# Editing a nanobody against a DUF2116 family Zn-ribbon protein

The target is a bacterial DUF2116 family Zn-ribbon domain-containing protein.

Target sequence: MKGCLECGRELLGRCDKKYCSDGCRNSYNNRVHREEMEESRLINRILNNNRKILKGLIIAGRRSSTLLELSEKGFNFRYSTSFEMKKNRKVVIYCYNYSYIIGSKGIVYVAQKII

Starting nanobody, numbered sequentially along the chain: QVQLQESGGGLVQAGGSLRLSCAASGSGSELVLMGWYRQAPGKEREQVAGIAVLGSTKYADSVKGRFTISRDNDTVYLQMNSLKPEDTAVYYCAALYLTLDPDFSMDSYWGQGTQVTVSS

Modelled complex:
């Protein structure tokens, strides 16, 4: 015997039954959707902050920064929109239309992707 | 400090499948990117697939549609389907880590490799 995924009441009938009513099914699905939307909003916030930091460097006419400077500005290196693998074992990391390459000694080369 | 352990290689007939796995362990560093490289005899090492922490993926053209990379925390998997003799190579797991203490650095780490042999 399984409990309803939303209200926890004992389920009777089919062994594959998940909800005691359409109301509970709808409530569960709406709650799960809301939780997924919150996660997406957090990820988008992090990515947009990263983009803003890279954009700020480009607008200031800079082509490089450091891991330390980016970290102090709140850059999150774990989040990116895509990356490109180069034959020379370098990885170009993208945040929307901005990119960076990790160089030696903590130097970071920054560019804007031409579209 | 970061150690990578590959498994799942072996001998398989053309058209067959294999699943590689690579577990990363270590402390004081943040995972940025994991991936798989391969090196066939007499050839340069080439990147096969990569996956970022967010789950974005990239594949070499030669494996698109046949290989699937996935990640569960610090473990990366490579599902290899419809294998061809030209996929025969030593497959290496690689990871890119950000180290915050004592100095900021971003370093790559490599596994020892696992042999994949596809017979015709």
């Amino acid at each position: 015997m399984k409990g309803c995924l939303e209200c926890g009441r004992e389920l009777l009938g089919r062994c594959d039954k998940k909800y005691c009513s359409d109301g509970c099914r709808n409530s569960y699905n709406n709650r799960v959707h809301r939780e997924e939307m919150e996660e997406s909003r957090l990820i988008n916030r992090i990515l947009n902050n990263n983009r803003k930091i890279l954009k700020g460097l480009i607008i200031a006419g800079r082509r490089s920064s450091t891991l330390l400077e980016l970290s102090e500005k709140g850059f999150n290196f774990r989040y990116s929109t895509s990356f490109e693998m180069k034959k020379n074992r370098k990885v170009v990391i993208y945040c929307y239309n901005y990119s960076y390459i990790i160089g030696s000694k903590g130097i970071v080369y920054v560019a804007q992707k031409i579209i | 400090q970061v150690q990578l352990q590959e498994s799942g290689g072996g001998l398989v007939q053309a058209g067959g499948s294999l699943r590689l796995s690579c577990a990363a362990s270590g402390s004081g560093s943040e995972l940025v990117l994991m991936g798989w490289y391969r090196q066939a005899p007499g050839k340069e090492r080439e990147q096969v697939a990569g996956i970022a922490v967010l789950g974005s993926t990239k594949y070499a053209d030669s494996v698109k549609g046949r290989f699937t990379i996935s990640r569960d925390n610090d473990t990366v998997y490579l599902q290899m389907n419809s294998l061809k003799p030209e996929d025969t190579a030593v497959y290496y797991c690689a990871a890119l880590y950000l180290t915050l203490d004592p100095d900021f650095s971003m370093d790559s780490y490599w596994g020892q490799g696992t042999q994949v042999t596809v017979s015709s």

All structures and binding outcomes here are computed, and none has been measured.

## CDR2 and the target's Phe83

The first mutant makes three edits to the nanobody: Leu31Tyr, Ala52Tyr and Val53Asp. Originally, Leu31 grazes target Arg78, Ala52 rests on target Phe83, and Val53 lies against target Arg78. Do these edits compromise binding?

Yes, predicted binding is badly compromised, and the mutant has no reliable placement on the target. Tyrosine may be too bulky at 52, or aspartate too polar for a packing role, but the effects cannot be separated. The starting design remains the incumbent, the best so far and the basis for the next mutant.

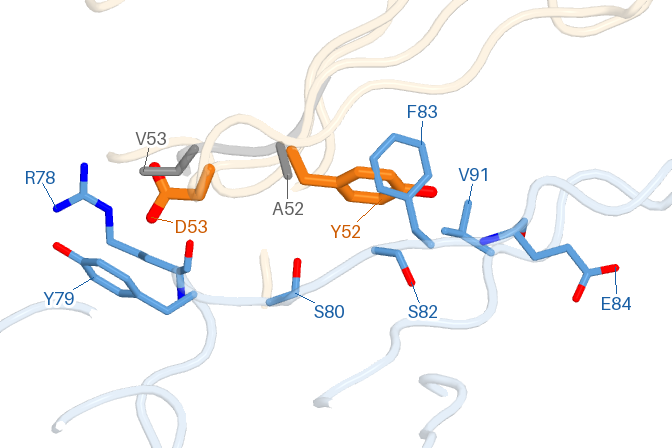
Val53Asp and Ala52Tyr overlaid on the earlier pose near target Arg78, Tyr79 and Phe83, with old side chains gray, new ones orange and target residues blue. The close-ups each come from a single predicted structure, whose polar contacts are dashed; the text goes by what most predictions agree on, which may be fewer bonds.

Ala52Gly removes the methyl group that meets target Phe83, while Ser56Ile enlarges a residue that skims target Thr81, Ser82 and Phe83. Does the pair reduce affinity?

Yes, predicted affinity drops sharply, and no convincing complex forms. Glycine may leave a gap and make CDR2 more flexible, although the branched isoleucine could also be responsible.

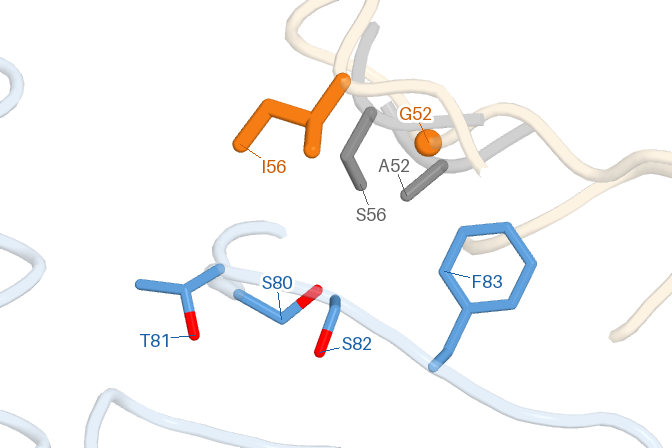
Ser56Ile and Ala52Gly beside target Ser80, Thr81, Ser82 and Phe83.

## The CDR3 patch and the CDR1 edge

Ile51Trp changes a CDR2 residue at the fringe of target Phe83. It comes with Phe104Met, which replaces a CDR3 ring lying on the target's helical Leu67, Leu68 and Ser71. Should this mutant be a priority to make?

No, predicted binding falls steeply, and its position on the target is uncertain. Tryptophan could crowd the base of CDR2, or flexible methionine could suit the helix poorly.

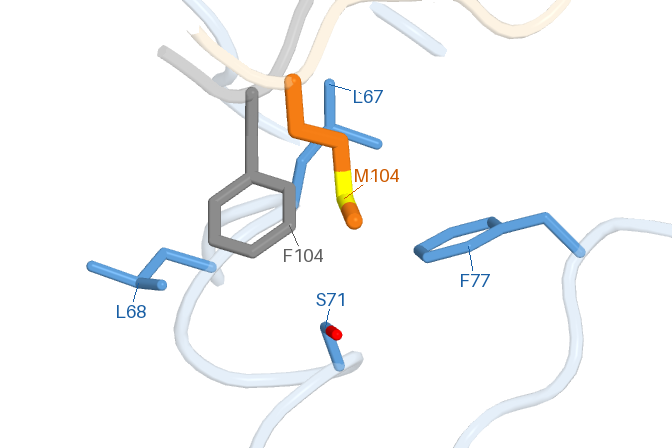
Phe104Met beside target Leu67, Leu68, Ser71 and Phe77.

Glu30Ile, on its own, replaces a CDR1 glutamate that leans against target Arg78. Could it cost the binder some grip?

Yes, the modelled grip loosens greatly, leaving no dependable pose. In this design, a negative charge near the arginine may help orient the loop, although the starting contact is packing rather than a salt bridge.

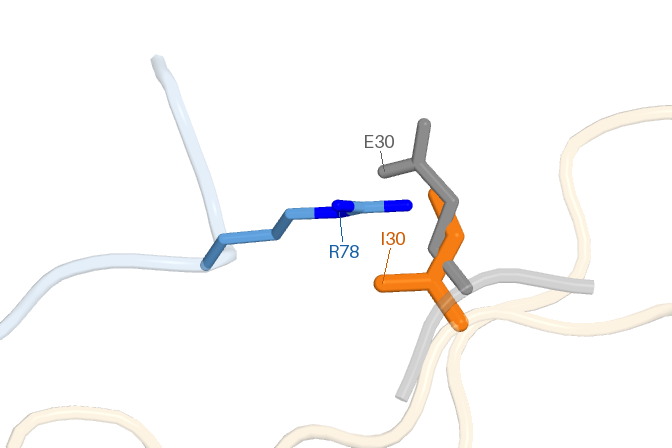
Glu30Ile next to target Arg78.

Ser56Gly trims the binder's light contact with target Thr81 through Phe83, and Phe104Val shortens the side chain covering target Leu67, Leu68 and Ser71. What do they do to the interaction?

They loosen it severely in the prediction, and no clear binding mode emerges. Valine may be too short to reach the helix well, while glycine may slacken CDR2. Neither edit is tested alone.

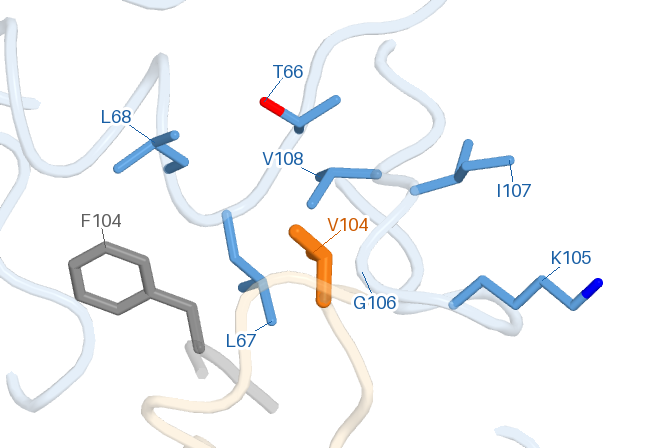
Phe104Val overlaid on the earlier pose near target Thr66, Leu67 and Leu68.

Leu31Lys and Thr57Ile alter binder residues that only brush target Arg78 and Phe83, respectively. Is binding compromised?

Yes, heavily so in the model, which cannot place the mutant with confidence. Lysine might be repelled by the arginine, but such faint original contacts explain little.

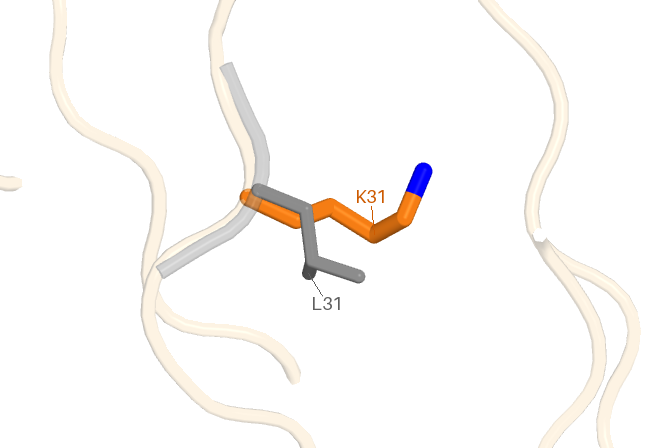
Leu31Lys overlaid on the earlier pose, with no target residue close enough to draw.

## CDR2 at the target's Ile43, Leu47 and Tyr79

Leu54Phe enlarges a side chain nestled among target Ile43, Leu47 and Tyr79, and Lys58Gly removes one lying along target Phe83. Does this reduce affinity?

Yes, computed affinity is far lower, with no settled pose. A rigid ring may not fit where leucine does, and glycine gives up the lysine's long hydrocarbon stem. Either could account for the loss.

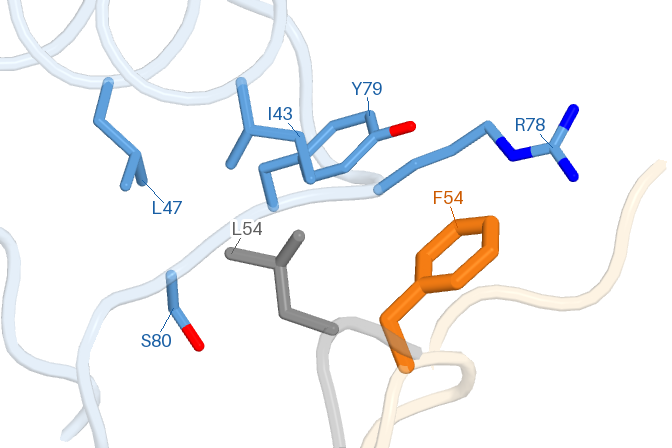
Leu54Phe among target Ile43, Leu47 and Tyr79.

Val53Ile adds a carbon to the residue against target Arg78, while Leu54Arg swaps in a charge for the leucine touching target Ile43, Leu47 and Tyr79. Does this mutant deserve priority?

No, predicted binding falls, and the starting design stays the incumbent. The pose shifts, Ile53 only grazes target Arg78, and Arg54 keeps target Tyr79 but loses the helical residues. Binder Glu30 gains a salt bridge to target Arg78, but Gln47 leaves target Met85, and Ala52 and Lys58 leave target Phe83. A charged group probably suits this hydrophobic patch poorly, though it is not the only edit.

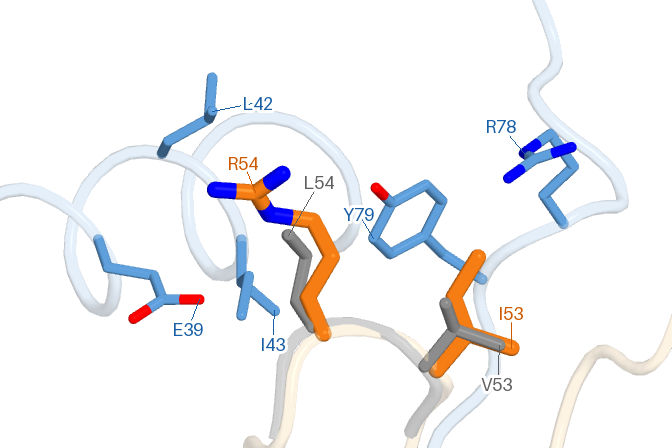
Leu54Arg and Val53Ile near target Ile43, Arg78 and Tyr79, with the old binder overlaid on the new pose.

## CDR3 and the target's strand surface

Phe104Leu exchanges the aromatic ring on target Leu67, Leu68 and Ser71 for a smaller aliphatic side chain. Could that cost the binder some grip?

No, the predicted grip tightens greatly, and this mutant becomes the incumbent. Leu104 sits against only target Leu67, so a broader contact at this position is not the explanation. Leucine may fit the helix more comfortably and let the rest of the nanobody seat better. The earlier methionine and valine came with other edits, so they offer no clean comparison.

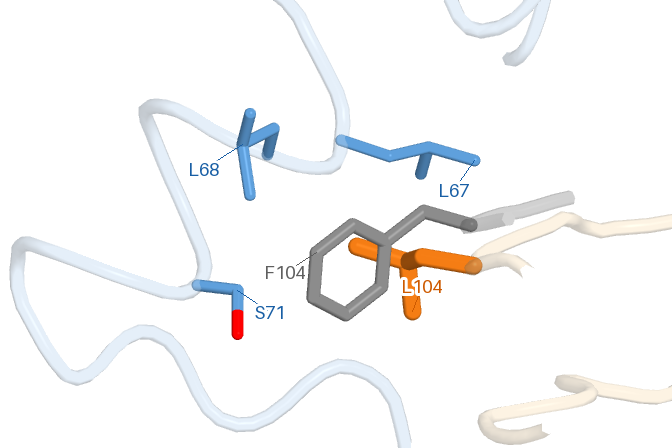
Phe104Leu beside target Leu67, Leu68 and Ser71.

With Leu104 carried forward, the next mutant adds Glu30Asp, Gly50Glu and Leu98Phe. Glu30 contacts target Arg78, Gly50 lies just within reach of target Phe83 and Met85, and Leu98 rests on target Phe77. What happens to the interaction?

It is predicted to loosen drastically, with no trustworthy pose. Glutamate at 50 may force bulk and charge against a nonpolar surface, though the other edits could contribute.

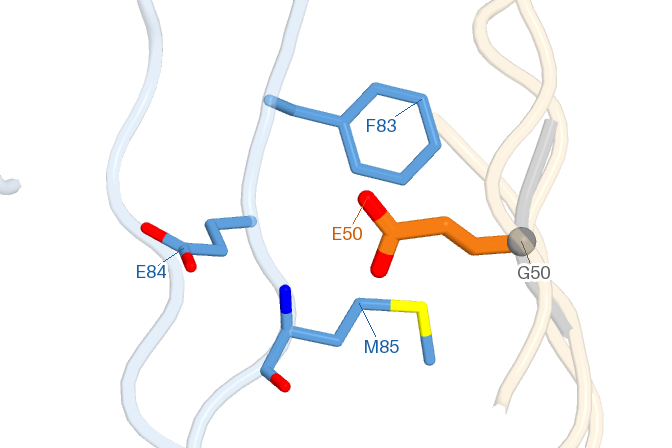
Gly50Glu overlaid on the earlier pose near target Phe83, Glu84 and Met85.

Leu33Ser, Gly50Ser and Leu104Pro come together. In the incumbent, Leu33 covers target Phe83, Val91 and Ile93, Gly50 skims target Phe83 and Met85, and Leu104 meets target Leu67. Do these edits compromise binding?

Yes, modelled binding suffers greatly, and the complex is ill defined. Losing both leucines probably strips hydrophobic contact from separate patches, and proline may also distort CDR3.

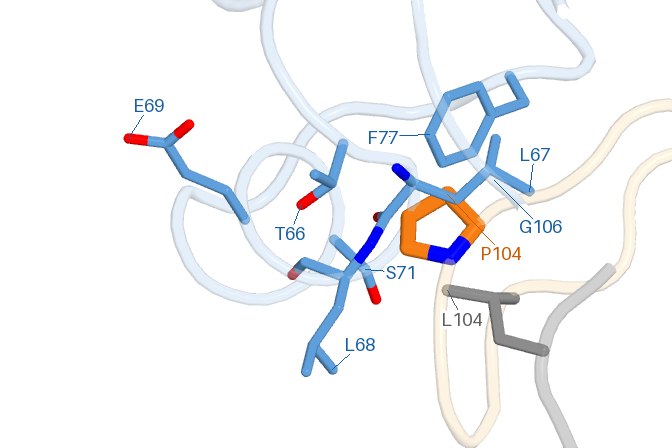
Leu104Pro overlaid on the earlier pose near target Leu67, Leu68 and Ser71.

## The margins of the interface

Leu31Asn makes a single polar substitution where the incumbent has a backbone hydrogen bond to target Arg78. Does it reduce affinity?

Yes, expected affinity falls a long way. Asn31 makes only glancing contact with the arginine, and the hydrogen bond is gone. Since that bond uses the backbone, the side chain probably acts indirectly, through how CDR1 sits in this particular design.

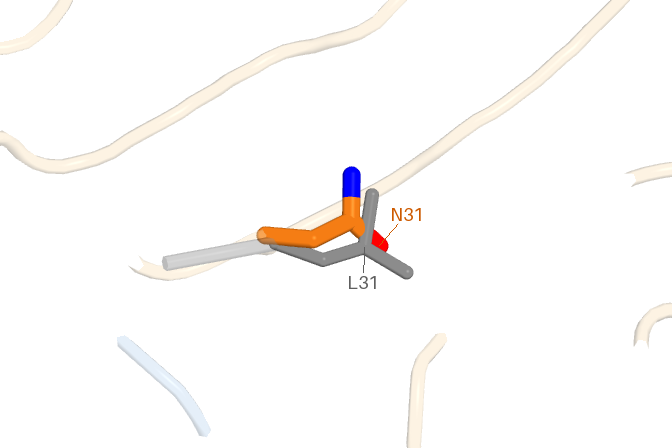
Leu31Asn, with no target residue near enough to be shown.

Thr57Ser removes a methyl group from a CDR2 residue that lightly touches target Phe83. Should it be prioritized?

No, predicted binding falls sharply. Ser57 has no steady target contact, and the pose shifts. Binder Glu30 gains a salt bridge and Val32 a packing contact with target Arg78, while Tyr37 hydrogen bonds to the backbone of target Met85. However, binder Leu31 loses its hydrogen bond, Leu33 leaves target Val91, and Gln47 leaves target Met85. This incumbent's seating appears sensitive to small changes, and the new polar contacts do not compensate.

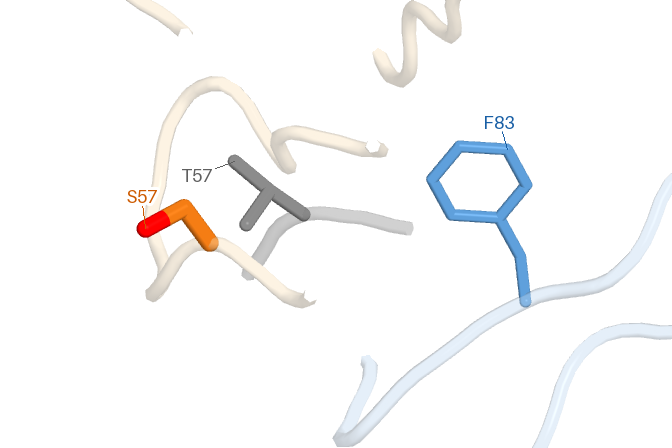
Thr57Ser beside target Phe83.

Glu30Asp shortens the acid against target Arg78, Lys58Glu reverses the charge of a residue on target Phe83, and Ser105Thr adds a methyl at the fringe of target Leu67. Could these cost some grip?

Yes, the computed grip is much looser, and no pose is convincing. Glutamate may be a poor substitute for lysine beside an aromatic ring, but this mutant does not isolate that edit.

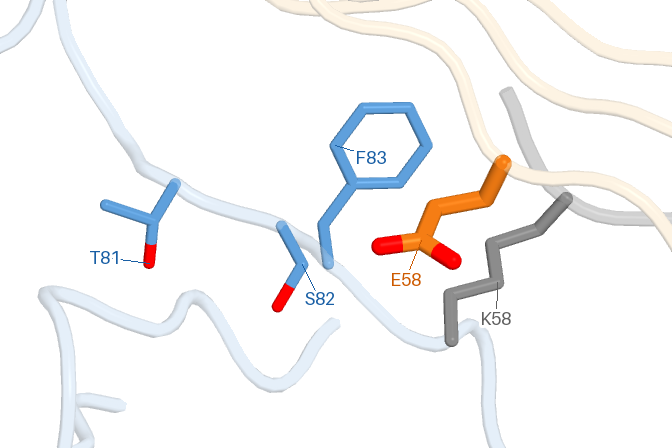
Lys58Glu near target Thr81, Ser82 and Phe83.

Gly35Lys adds a long, charged side chain where the binder has no steady target contact. Ser105Thr again changes the residue brushing target Leu67. What does this pair do to the interaction?

The predicted interaction loosens greatly, with no reliable arrangement of the partners. Lysine may lack room at 35, though the incumbent's contacts do not establish a cause. Phe104Leu is still the only edit retained.

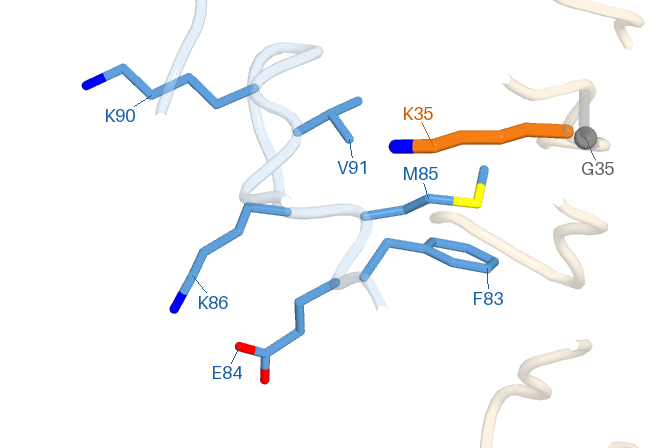
Gly35Lys overlaid on the earlier pose near target Phe83, Met85 and Val91.

## The target surface from Phe77 to Phe83

Glu30Ile removes the charge from the residue against target Arg78, and Ala52Leu extends the small side chain on target Phe83. Does the combination compromise binding?

It doesn't; predicted binding strengthens, and both edits join Leu104 in a new incumbent. Ile30 keeps contact with target Arg78, while Leu52 spans target Ser80, Ser82 and Phe83. Binder Val32 now meets target Phe77, and Val53 meets target Tyr79. The binder gives up Leu31's hydrogen bond, Leu33's contact with target Ile93 and Tyr37's with target Met85.

Leucine plausibly fills space that alanine leaves open, without tyrosine's bulk. Glu30Ile fares badly alone in the starting design, but positions 52 and 104 both differ here, so neither new edit can take sole credit.

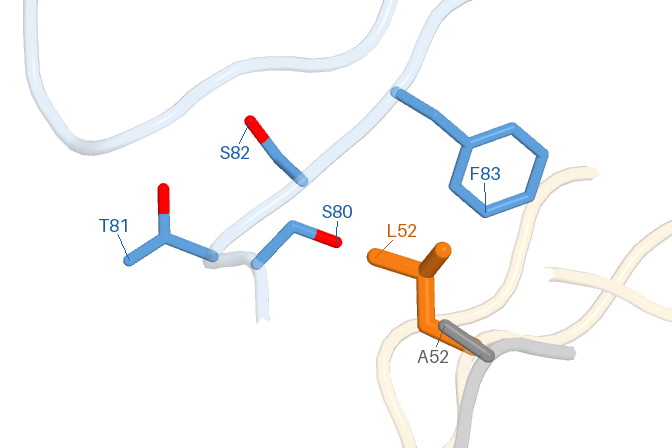
Ala52Leu beside target Ser80, Thr81, Ser82 and Phe83.

Leu31Asn, Thr57Ser and Ser108Thr are added to this incumbent. Here Leu31 grazes target Arg78, Thr57 grazes target Phe83, and Ser108 has no steady target contact. Do they reduce affinity?

No, they raise predicted affinity, and all three are carried forward. Asn31 forms a backbone hydrogen bond to target Arg78, while Ser57 remains marginal and Thr108 still lacks steady contact. Binder Ile30 gains target Phe77, and the framework engages target Arg78 through a hydrogen bond from Asn73 and a salt bridge from Asp74.

Leu31Asn and Thr57Ser each hurt the previous incumbent. Ile30 and Leu52 may seat the loops differently, or the three new edits may act together. A substitution's effect evidently depends on the sequence around it.

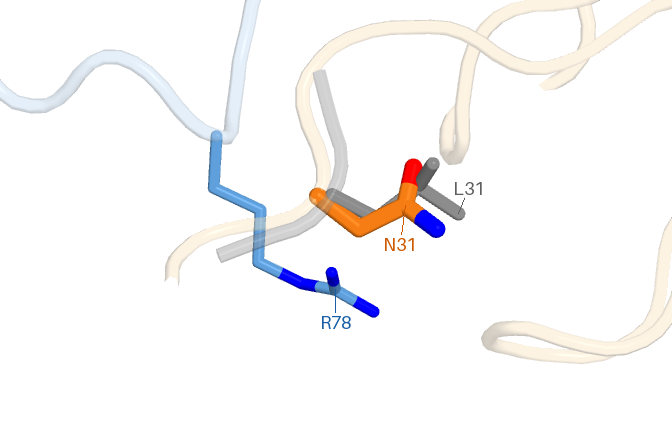
Leu31Asn next to target Arg78.

Val53Trp, Ser105Phe and Met106Ile change CDR2 and CDR3 together. Val53 lies on target Arg78 and Tyr79, Ser105 skims target Leu67, and Met106 reaches target Leu67, Phe77 and Ile102. Is this a mutant to prioritize?

No, predicted binding falls. Trp53 and Phe105 find no new partners despite their size, and Ile106 loses target Phe77. Binder Ile30 also leaves that ring, and Asn31 loses its hydrogen bond. Binder Arg71 is no longer close to the like charge of target Arg78, but any relief is insufficient. Methionine's longer reach may matter, and tryptophan may displace CDR1.

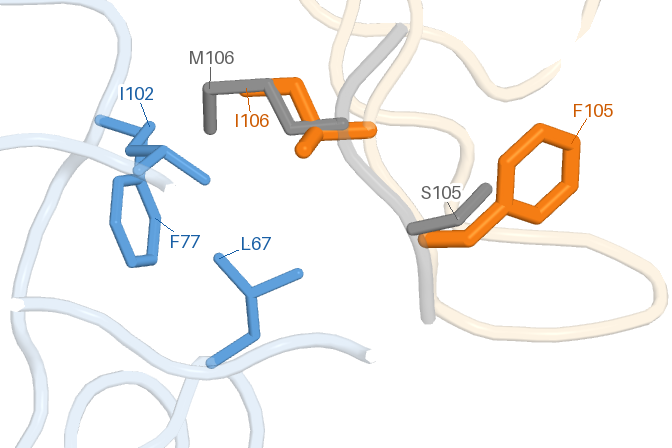
Met106Ile and Ser105Phe near target Leu67, Phe77 and Ile102.

Leu33Pro replaces the leucine on target Phe83 and Val91, while Gly50Asp puts an acid where glycine just reaches target Phe83. Could the binder lose some grip?

Yes, the modelled grip loosens severely, and no credible pose remains. Proline may disrupt the backbone and its packing, and aspartate would be costly to bury beside a nonpolar ring. The incumbent stands.

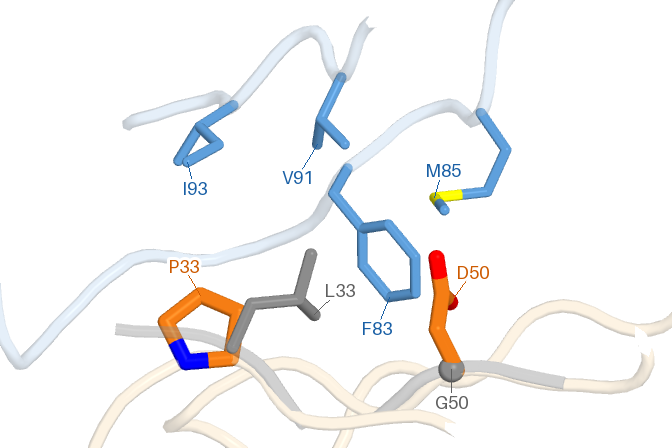
Leu33Pro and Gly50Asp overlaid on the earlier pose near target Phe83, Met85, Val91 and Ile93.

## The whole interface

The best design carries Glu30Ile, Leu31Asn, Ala52Leu, Thr57Ser, Phe104Leu and Ser108Thr. It is predicted to bind far better than the starting nanobody, with a confidently modelled interface.

Final sequence: QVQLQESGGGLVQAGGSLRLSCAASGSGSINVLMGWYRQAPGKEREQVAGILVLGSSKYADSVKGRFTISRDNDTVYLQMNSLKPEDTAVYYCAALYLTLDPDLSMDTYWGQGTQVTVSS

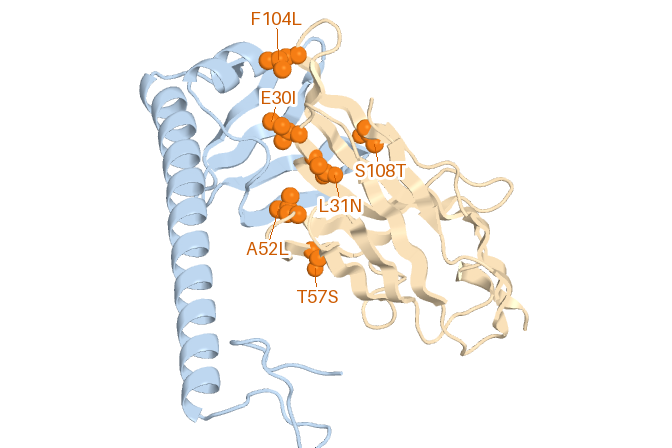
The final complex, with the target pale blue, the binder pale orange and side chains that differ from the start as orange spheres.

The predictions favor medium-sized aliphatic side chains across a largely hydrophobic site. In CDR3, Leu98, Leu104 and Met106 together cover target Leu67, Leu68, Phe77 and Ile102. Leucine in place of phenylalanine at 104 is the only gain traced to a single edit. Binder Leu33, Leu52 and Lys58 surround target Phe83, Gln47 meets target Met85, and Leu54 fits among target Ile43, Leu47 and Tyr79.

Around target Arg78, the predictions favor mixed chemistry: packing from binder Ile30 and Val53, hydrogen bonds from Asn31 and Asn73, and a salt bridge from Asp74. Ile30, Asn31 and Ser57 are best kept with their accompanying edits, since each lowers predicted binding when tried alone in an earlier design.

The predictions disfavor mutants with new charges at binder positions 35, 50, 53 or 54, large aromatics at 51 through 54, glycine at 52, 56 or 58, or proline at 33 or 104. These warnings come from combined edits, so each is tentative. The favored binder keeps position 50 small, retains the long side chains at 58 and 106, and meets the target's hydrophobic patches with leucine rather than larger rings.